Interface edits in a minibinder against a DUF1353 protein

The starting design was an 84-residue minibinder that lay with its second helix across the target, a DUF1353 domain-containing protein from a Verrucomicrobiota bacterium, and its third strand paired with a target strand. All structures and binding changes described here were computed from predicted interfaces, not measured.

Target sequence: MSDQFLNELNLWCLSRQEAIAATGNANSPYFKLITPLQYRSTLLGGIIEVPKDFLSDLGSIPRTVWWWLSPDDYDISYPSVVHDYIYKQKGDLSAQQLPQKRVNRETADRVLREAMAAVGASGFRQTVVYNAVRTFGPRW

Starting design: VFFFFFFFFFFFFLNNDDDSNSSRRLWAALQFARMLQEYLDGSEVQFYLRFEVRNRRNGRWREIEIEFEQRGNRIQLTIRLRDL

Predicted complex (target, then binder):
């Protein structure tokens, strides 16, 4: 395990019906955290905790970029959970014990790149994923 | 259906140890977990699979462990990343 990720991903798998009910998306499998995921971020100045029961698709990537970015590489699984959390909160980190209580979308995307580096993603994959989320990520 | 998908998944995982081929293993694992969850229907059968894959990234060896476990009516997925 990376020094920055303090625990493992432990997940319950949602059925298709449950995923549709929760997210409206039937195209990706969805998972629910059994235990919190803690990531030590230099950019955020502390540990961010993604709470138990958070729903994630572990970085399932749109089909249009699939053959550029393999969704099967583990270098996006852990980082995508943290990134999705920040996006779901729309940058509001006031519930976290972090010096910044609110971050913008660019900072969230930089945290994704940082976390990918922490799990050993290549510089190429870090760059491609960062630019993809900068370009196509939902605004908030 | 499970027997066919089990051998296909097992064969794909164990016969693809090239770094270029490892990139589809997470996606395959996630799809397999969903397929197991969809077919799980109060079964008396306990299901447990554990896979261990080693690859080389950024000059370092990494071990990736993927564990599927049936707990009651749920498939639990655990993904572990280890530096070697």
């Amino acid at each position: 395990m990376s020094d920055q990720f303090l625990n493992e991903l432990n997940l319950w798998c949602l059925s298709r019906q449950e995923a549709i009910a929760a997210t409206g998306n039937a195209n990706s499998p969805y998972f629910k955290l059994i235990t919190p995921l803690q990531y030590r971020s230099t950019l955020l100045g502390g540990i961010i905790e993604v709470p138990k029961d958070f729903l994630s698709d572990l970085g399932s990537i749109p089909r249009t970029v699939w053959w550029w970015l393999s969704p099967d590489d583990y270098d996006i699984s852990y980082p995508s959970v943290v990134h999705d959390y920040i996006y779901k909160q729309k940058g509001d980190l006031s519930a976290q014990q972090l010096p910044q209580k609110r971050v913008n979308r660019e900072t969230a995307d930089r945290v994704l790149r940082e976390a990918m580096a922490a799990v050993g993603a290549s510089g190429f994959r870090q760059t491609v994923v960062y630019n993809a989320v900068r370009t196509f990520g939902p605004r908030w | 259906v499970f027997f066919f998908f089990f051998f296909f998944f097992f064969f794909f995982f164990l016969n693809n140890d090239d770094d270029s081929n490892s990139s589809r293993r997470l996606w395959a694992a996630l799809q397999f977990a969903r397929m197991l969850q969809e077919y799980l229907d109060g079964s008396e059968v306990q299901f447990y699979l554990r896979f261990e894959v080693r690859n080389r990234r950024n000059g370092r060896w990494r071990e990736i462990e993927i564990e599927f476990e049936q707990r009651g009516n749920r498939i639990q997925l655990t993904i572990r990343l280890r530096d070697l």

On the binder's helix, Trp27 rested against target Trp66, and Leu30 against target Phe31 and Leu58. On its third strand, Ile75, Leu77 and Ile79 made backbone hydrogen bonds with target Cys13, Leu11 and Leu9.

The first mutant had isoleucine in place of Leu26, aspartate in place of Glu38 and arginine in place of Gln76, and in the model it appeared to bind better. Helix residue 26 moved from target Asp73, Tyr74 and Ser77 to Asp75, while the shorter Asp38 left target Ser15 but kept its hydrogen bond to the Arg16 backbone. On the strand, Arg76 lay against target Trp12 and Ile34, as glutamine had. Binder Trp27 and Ile75 also gained packing. No single edit could be credited, and all three entered the working design.

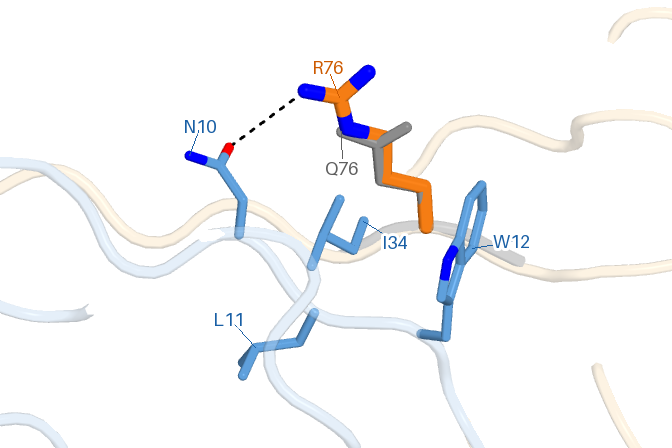
Arginine (orange) in place of Gln76 (gray), with target Asn10, Leu11, Trp12 and Ile34 (blue). Dashes in these pictures mark polar contacts in a single prediction; the discussion ignores those that don't recur across predictions.

Isoleucine in place of Leu30, with valine in place of Arg62, was predicted to be strongly affinity-reducing, and the mutant could not be placed reliably. Leu30 had fitted against target Phe31 and Leu58, whereas Arg62, on the second strand, only grazed target Gly120. Isoleucine branches close to the backbone and may have suited that hydrophobic site poorly, although the edits were not separated.

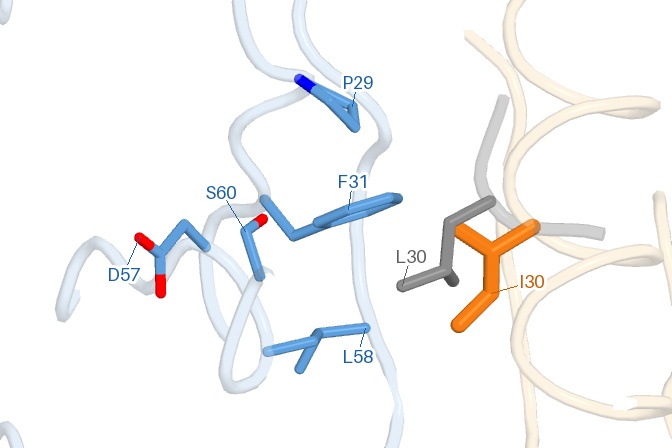
Isoleucine in place of Leu30, with target Pro29, Phe31 and Leu58.

With isoleucine in place of Leu77 and histidine in place of Arg80, computed binding came out weaker than for the working design. Ile77 preserved the strand pairing and the packing against target Leu11 and Phe31. His80 still reached target Glu8, but this usually uncharged side chain offered a hydrogen bond where arginine had formed a salt bridge. That exchange may have contributed, as may the loss of contact between binder Ala33 and target Phe31.

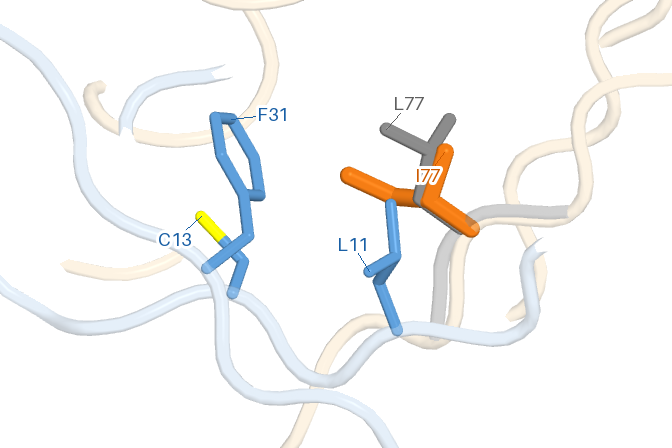
Isoleucine in place of Leu77, with target Leu11, Cys13 and Phe31.

For predicted binding, alanine in place of Arg62 with aspartate in place of Thr78 was highly detrimental, leaving no dependable pose. Arg62 had made little contact, while Thr78 had hydrogen-bonded to target Asn10. Aspartate is a poor strand former and might have unsettled the pairing, but the cause remained uncertain.

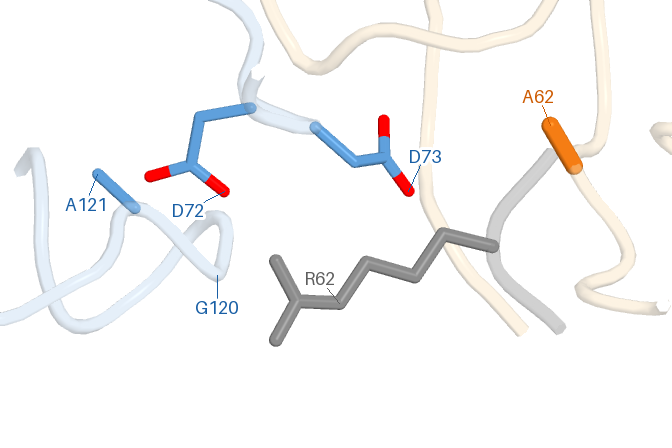
Alanine in place of Arg62, laid onto the earlier pose, with target Asp72, Asp73, Gly120 and Ala121.

According to the structural model, lysine in place of both Ile64 and Arg76 left binding essentially unaffected. On the second strand, Lys64 added target Asp73 and Tyr74 to isoleucine's contact with Asp75. Lys76 lay along target Trp12 and Ile34 as arginine had, suggesting that either long side chain could serve. Neither edit was kept.

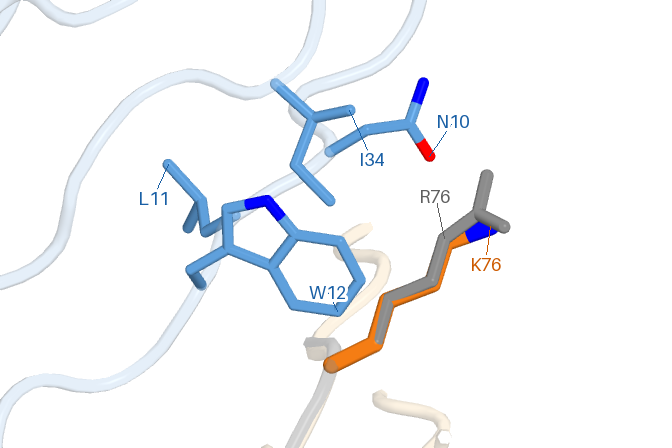
Lysine in place of Arg76, with target Trp12 and Ile34.

Tyrosine in place of both Gln31 and Arg82 appeared, in the model, to make a better binder. On the helix, Gln31 had touched target Pro29. Tyr31 retained this, extended to target Arg63 and Trp66, and hydrogen-bonded to the backbones of Asn27 and Ile61. Residue 82 remained at the fringe near target Met1, so the broad ring and polar tip at 31 were the likelier, though unproven, source of the gain. Both edits were carried forward.

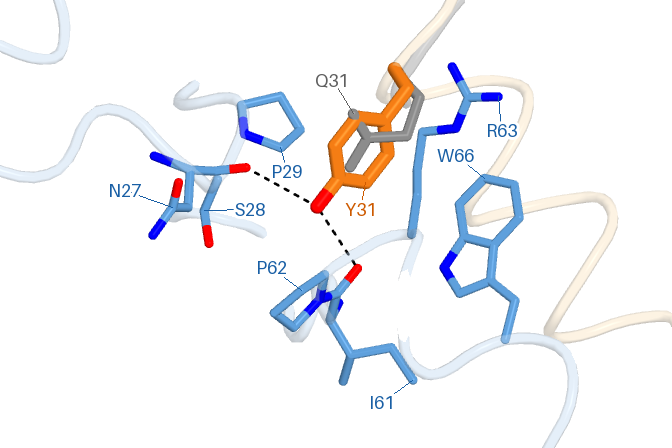
Tyrosine in place of Gln31, with target Asn27, Pro29, Ile61, Arg63 and Trp66.

Alanine in place of Ser22, with lysine in place of Arg74, was computed to be affinity-enhancing. Near the start of the helix, serine had only brushed the target, whereas Ala22 made a backbone hydrogen bond with target Asp72 and rested on Asp73. Binder Ser23 also gained a bond to target Asp72. Lys74 reproduced arginine's contacts with target Trp12 and Cys13 and its salt bridge with Glu18. Helix-favoring alanine may therefore have improved the seating, and both edits joined the working design.

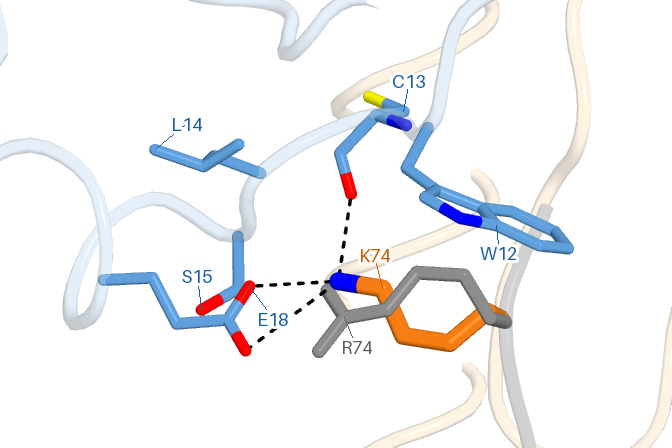
Lysine in place of Arg74, with target Trp12, Cys13 and Glu18.

With histidine in place of Asn21 and lysine in place of Leu30, modelled binding came out weaker. Loop residue 21 lost its contact with target Pro71. Lys30 still met target Phe31 and Leu58 and added hydrogen bonds to Ser60 and the Asp57 backbone, but binder Ala22 lost its hold. The new bonds may not have repaid the cost of placing a charge among hydrophobic groups.

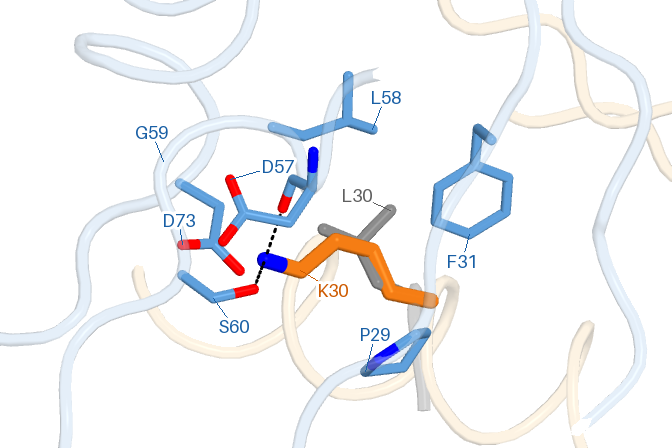
Lysine in place of Leu30, with target Phe31, Asp57, Leu58 and Ser60.

As far as predicted binding went, leucine in place of Phe10 with glycine in place of Ile26 was severely detrimental. Residue 10, in the first helix, gave up only a marginal contact with target Arg63. Gly26 bonded through its backbone to target Tyr74 but had no side chain to rest on Asp75, and binder Ala22 and Ser23 lost bonds to target Asp72. Flexible glycine plausibly loosened this end of the second helix.

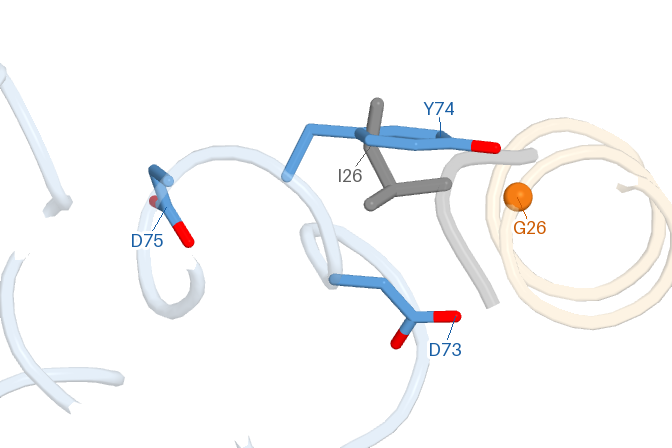
Glycine in place of Ile26, with target Asp73, Tyr74 and Asp75.

The structural model indicated that arginine in place of Ala22 and methionine in place of Arg24 greatly decreased binding. Arg22 stayed against target Asp73 but lost the backbone bond with Asp72. Met24 still touched target Trp66 but, lacking arginine's side-chain donors, made no hydrogen bonds to the Trp66 and Leu69 backbones. Packing at these helix positions apparently could not replace the polar anchoring.

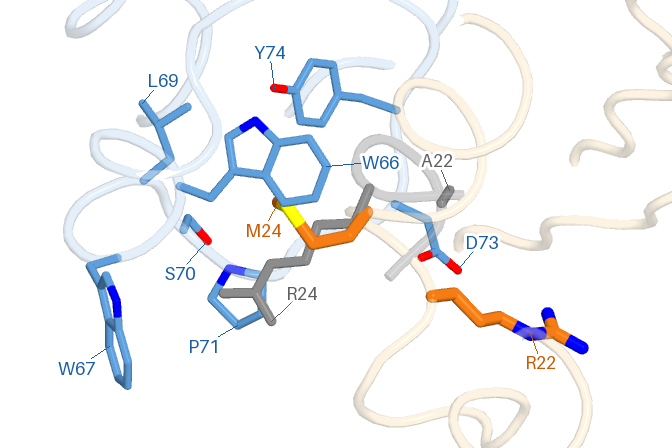
Methionine in place of Arg24 and arginine in place of Ala22, with target Trp66, Leu69 and Asp73.

In the model, phenylalanine in place of Arg24 and glutamine in place of Arg56 appeared to leave a poorer binder. Phe24 found no stable contact where arginine had held target Trp66 and Leu69, while loop residue 56 skimmed target Asp73 before and after. Binder Ala22 and Ser23 again lost bonds to target Asp72, pointing more toward the helix than the loop.

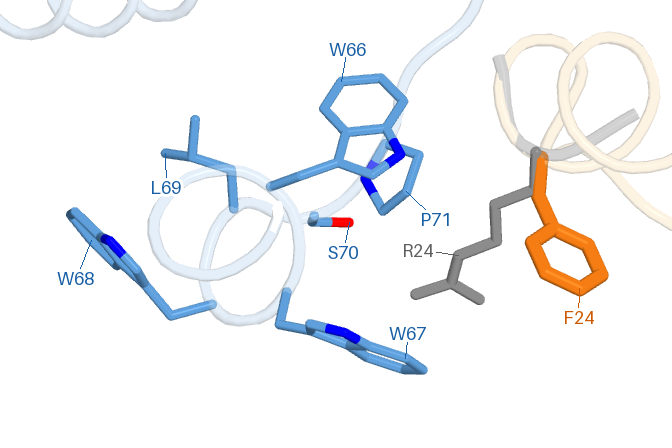
Phenylalanine in place of Arg24, with target Trp66, Trp67 and Leu69.

Valine in place of Arg24, histidine in place of Trp27 and leucine in place of Asp41 were together predicted to be affinity-reducing. Val24 touched target Leu69 but lacked arginine's hydrogen bonds. The smaller His27 kept tryptophan's bond to the target Gly59 backbone and added one to Ile61, yet no longer packed against Gly59 or Ile76. Loop residue 41 stayed clear of the interface. The result again fitted a need for hydrogen bonding at 24, without excluding a cost at 27.

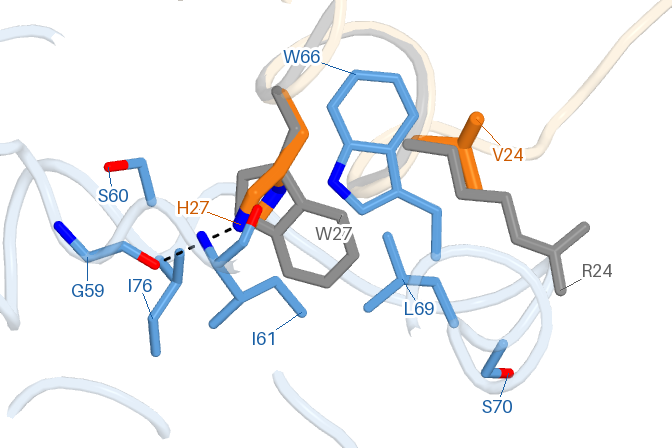
Histidine in place of Trp27 and valine in place of Arg24, with target Gly59, Ile61, Trp66, Leu69 and Ile76.

With aspartate in place of both Arg57 and Leu77, computed binding came out far weaker, and no trustworthy complex emerged. Loop residue Arg57 had scarcely reached target Ala121 and Ser122, whereas Leu77 had covered target Leu11 and Phe31. Burying a carboxylate on that nonpolar patch was the more obvious liability.

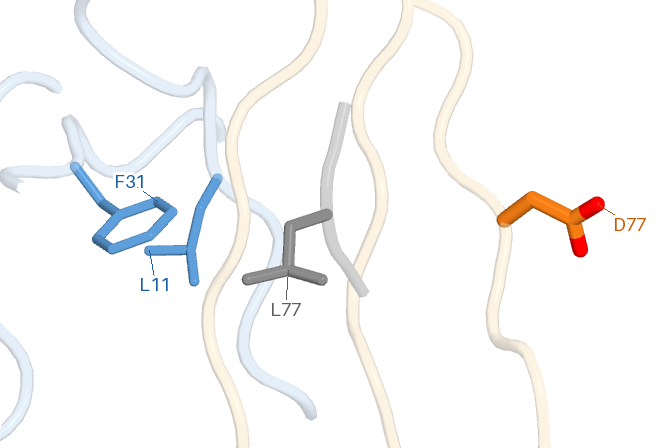
Aspartate in place of Leu77, laid onto the earlier pose, with target Leu11 and Phe31.

For modelled binding, arginine in place of Gln37 with valine in place of Lys74 was highly detrimental, and the pose was uncertain. Helix residue Gln37 had lain against target Cys13 and Ser15, and Lys74 against target Trp12 with a salt bridge to Glu18. Valine could not supply that charge, and arginine may have crowded the site.

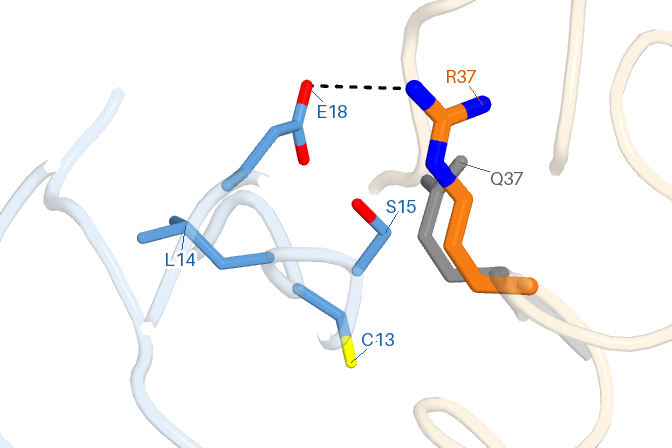
Arginine in place of Gln37, with target Cys13, Ser15 and Glu18.

According to the structural model, arginine in place of Phe6 and tyrosine in place of Arg62 increased binding. Residue 6, in the first helix, had no lasting target contact in either form. Arg62 had by then acquired a hydrogen bond to the target Val119 backbone, which Tyr62 kept while adding another to the Asp75 backbone. Binder Asn55 and Arg56 also engaged target Gly120. The rigid ring may have steadied this flank, although an indirect effect of Arg6 remained possible. Both edits were retained.

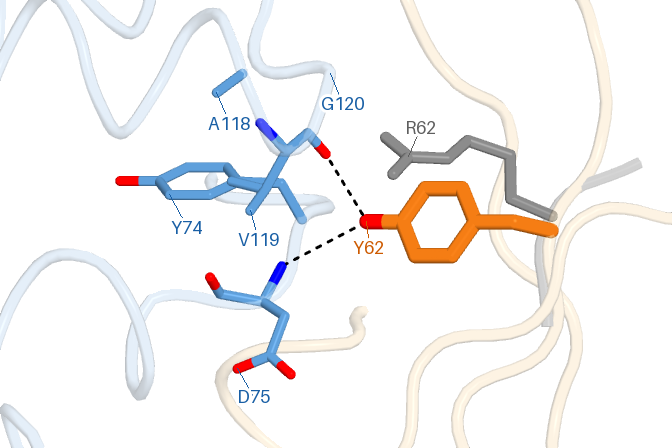
Tyrosine in place of Arg62, with target Asp75, Val119 and Gly120.

Glycine in place of Asp17 and arginine in place of Asp38 appeared to make binding much worse in the model, which gave no reliable placement. Asp17 had occupied a loop without steady target contact, while Asp38 had touched target Ser15 and bonded to the Arg16 backbone. Repulsion from that target arginine was a plausible explanation.

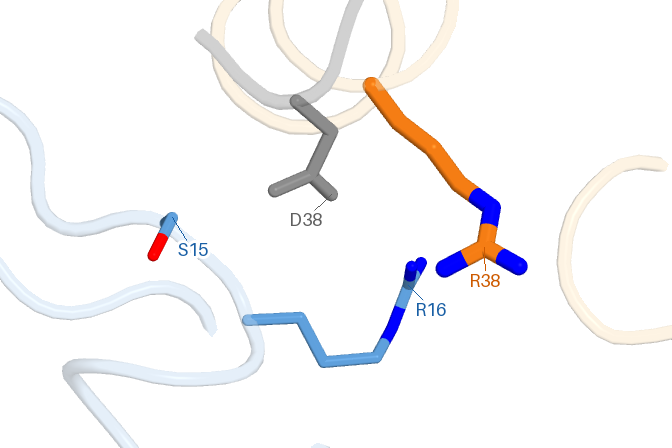
Arginine in place of Asp38, laid onto the earlier pose, with target Ser15 and Arg16.

Isoleucine in place of Phe7, with valine in place of Ile75, was computed to be affinity-reducing. Residue 7 stayed off the interface, and Val75 kept the strand bond with target Cys13 and even packed against it. Binder Tyr31 lost its bond to target Asn27, and binder Ile64 its contact with target Asp75, but the contacts at the edited sites did not explain the decline.

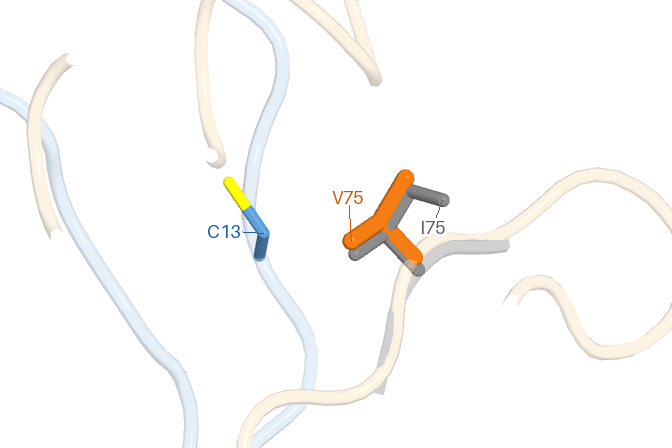
Valine in place of Ile75, with target Cys13.

In terms of predicted binding, alanine in place of Asn16 with serine in place of Val53 was detrimental. Loop residue 16 engaged the target in neither form. On the first strand, Ser53 lost valine's contact with target Asp73, and binder Asn55 and Arg56 let go of target Gly120. Valine, which favors strands, may have supported that adjoining turn.

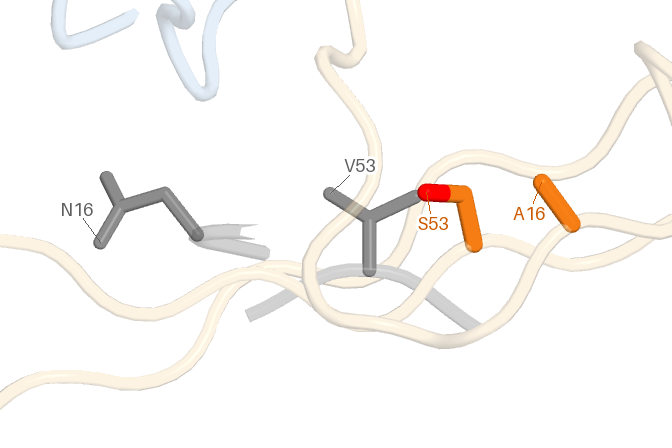
Serine in place of Val53 and alanine in place of Asn16, with the old binder laid onto the new pose and no target residue near enough to draw.

With alanine in place of Ser23 and phenylalanine in place of Leu77, modelled binding came out far weaker than for the working design, without a credible pose. Ser23 had hydrogen-bonded to the backbones of target Asp72 and Tyr74, and alanine lacked its hydroxyl. Phenylalanine may also have been too bulky for leucine's place against target Leu11 and Phe31.

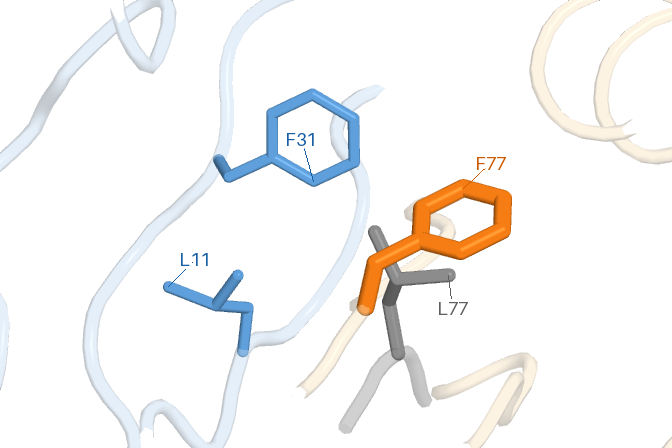
Phenylalanine in place of Leu77, laid onto the earlier pose, with target Leu11 and Phe31.

The best design overall was thus the mutant that introduced Arg6 and Tyr62, having inherited Ala22, Ile26, Tyr31, Asp38, Lys74, Arg76 and Tyr82. It was predicted to bind far better than the start, with a confidently modelled interface.

Final design: VFFFFRFFFFFFFLNNDDDSNASRRIWAALYFARMLQDYLDGSEVQFYLRFEVRNRRNGRWYEIEIEFEQRGNKIRLTIRLYDL

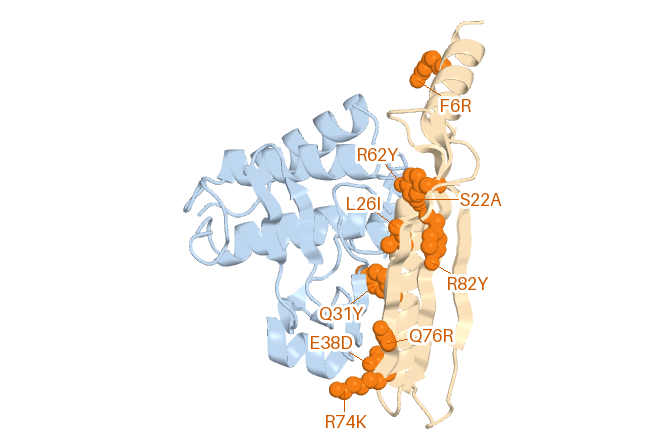
The final complex, with the target pale blue, the binder pale orange and side chains that differ from the start as orange spheres.

Taken together, the predictions favored a binder that joined hydrophobic packing around target Phe31 to hydrogen bonds with the target's backbone, although every preference was inferred from combined edits. On the binder's helix, they favored small Ala22, hydrogen-bond donors at Ser23 and Arg24, aliphatic Ile26 and Leu30, large aromatics at Trp27 and Tyr31, neutral Gln37 and an acid at 38. On the paired strand, they favored Ile75, Leu77 and Thr78, a long side chain at 76, and positive charges at 74 and 80, near target Glu18 and Glu8, though only the Glu8 salt bridge persisted in the final model. Binder Val53 and Tyr62 appeared to support the flank. The predictions argued against charge or altered shape at 30 and 77, glycine at 26, nonpolar residues at 24, aspartate in the paired strand, and added positive charge beside target Arg16.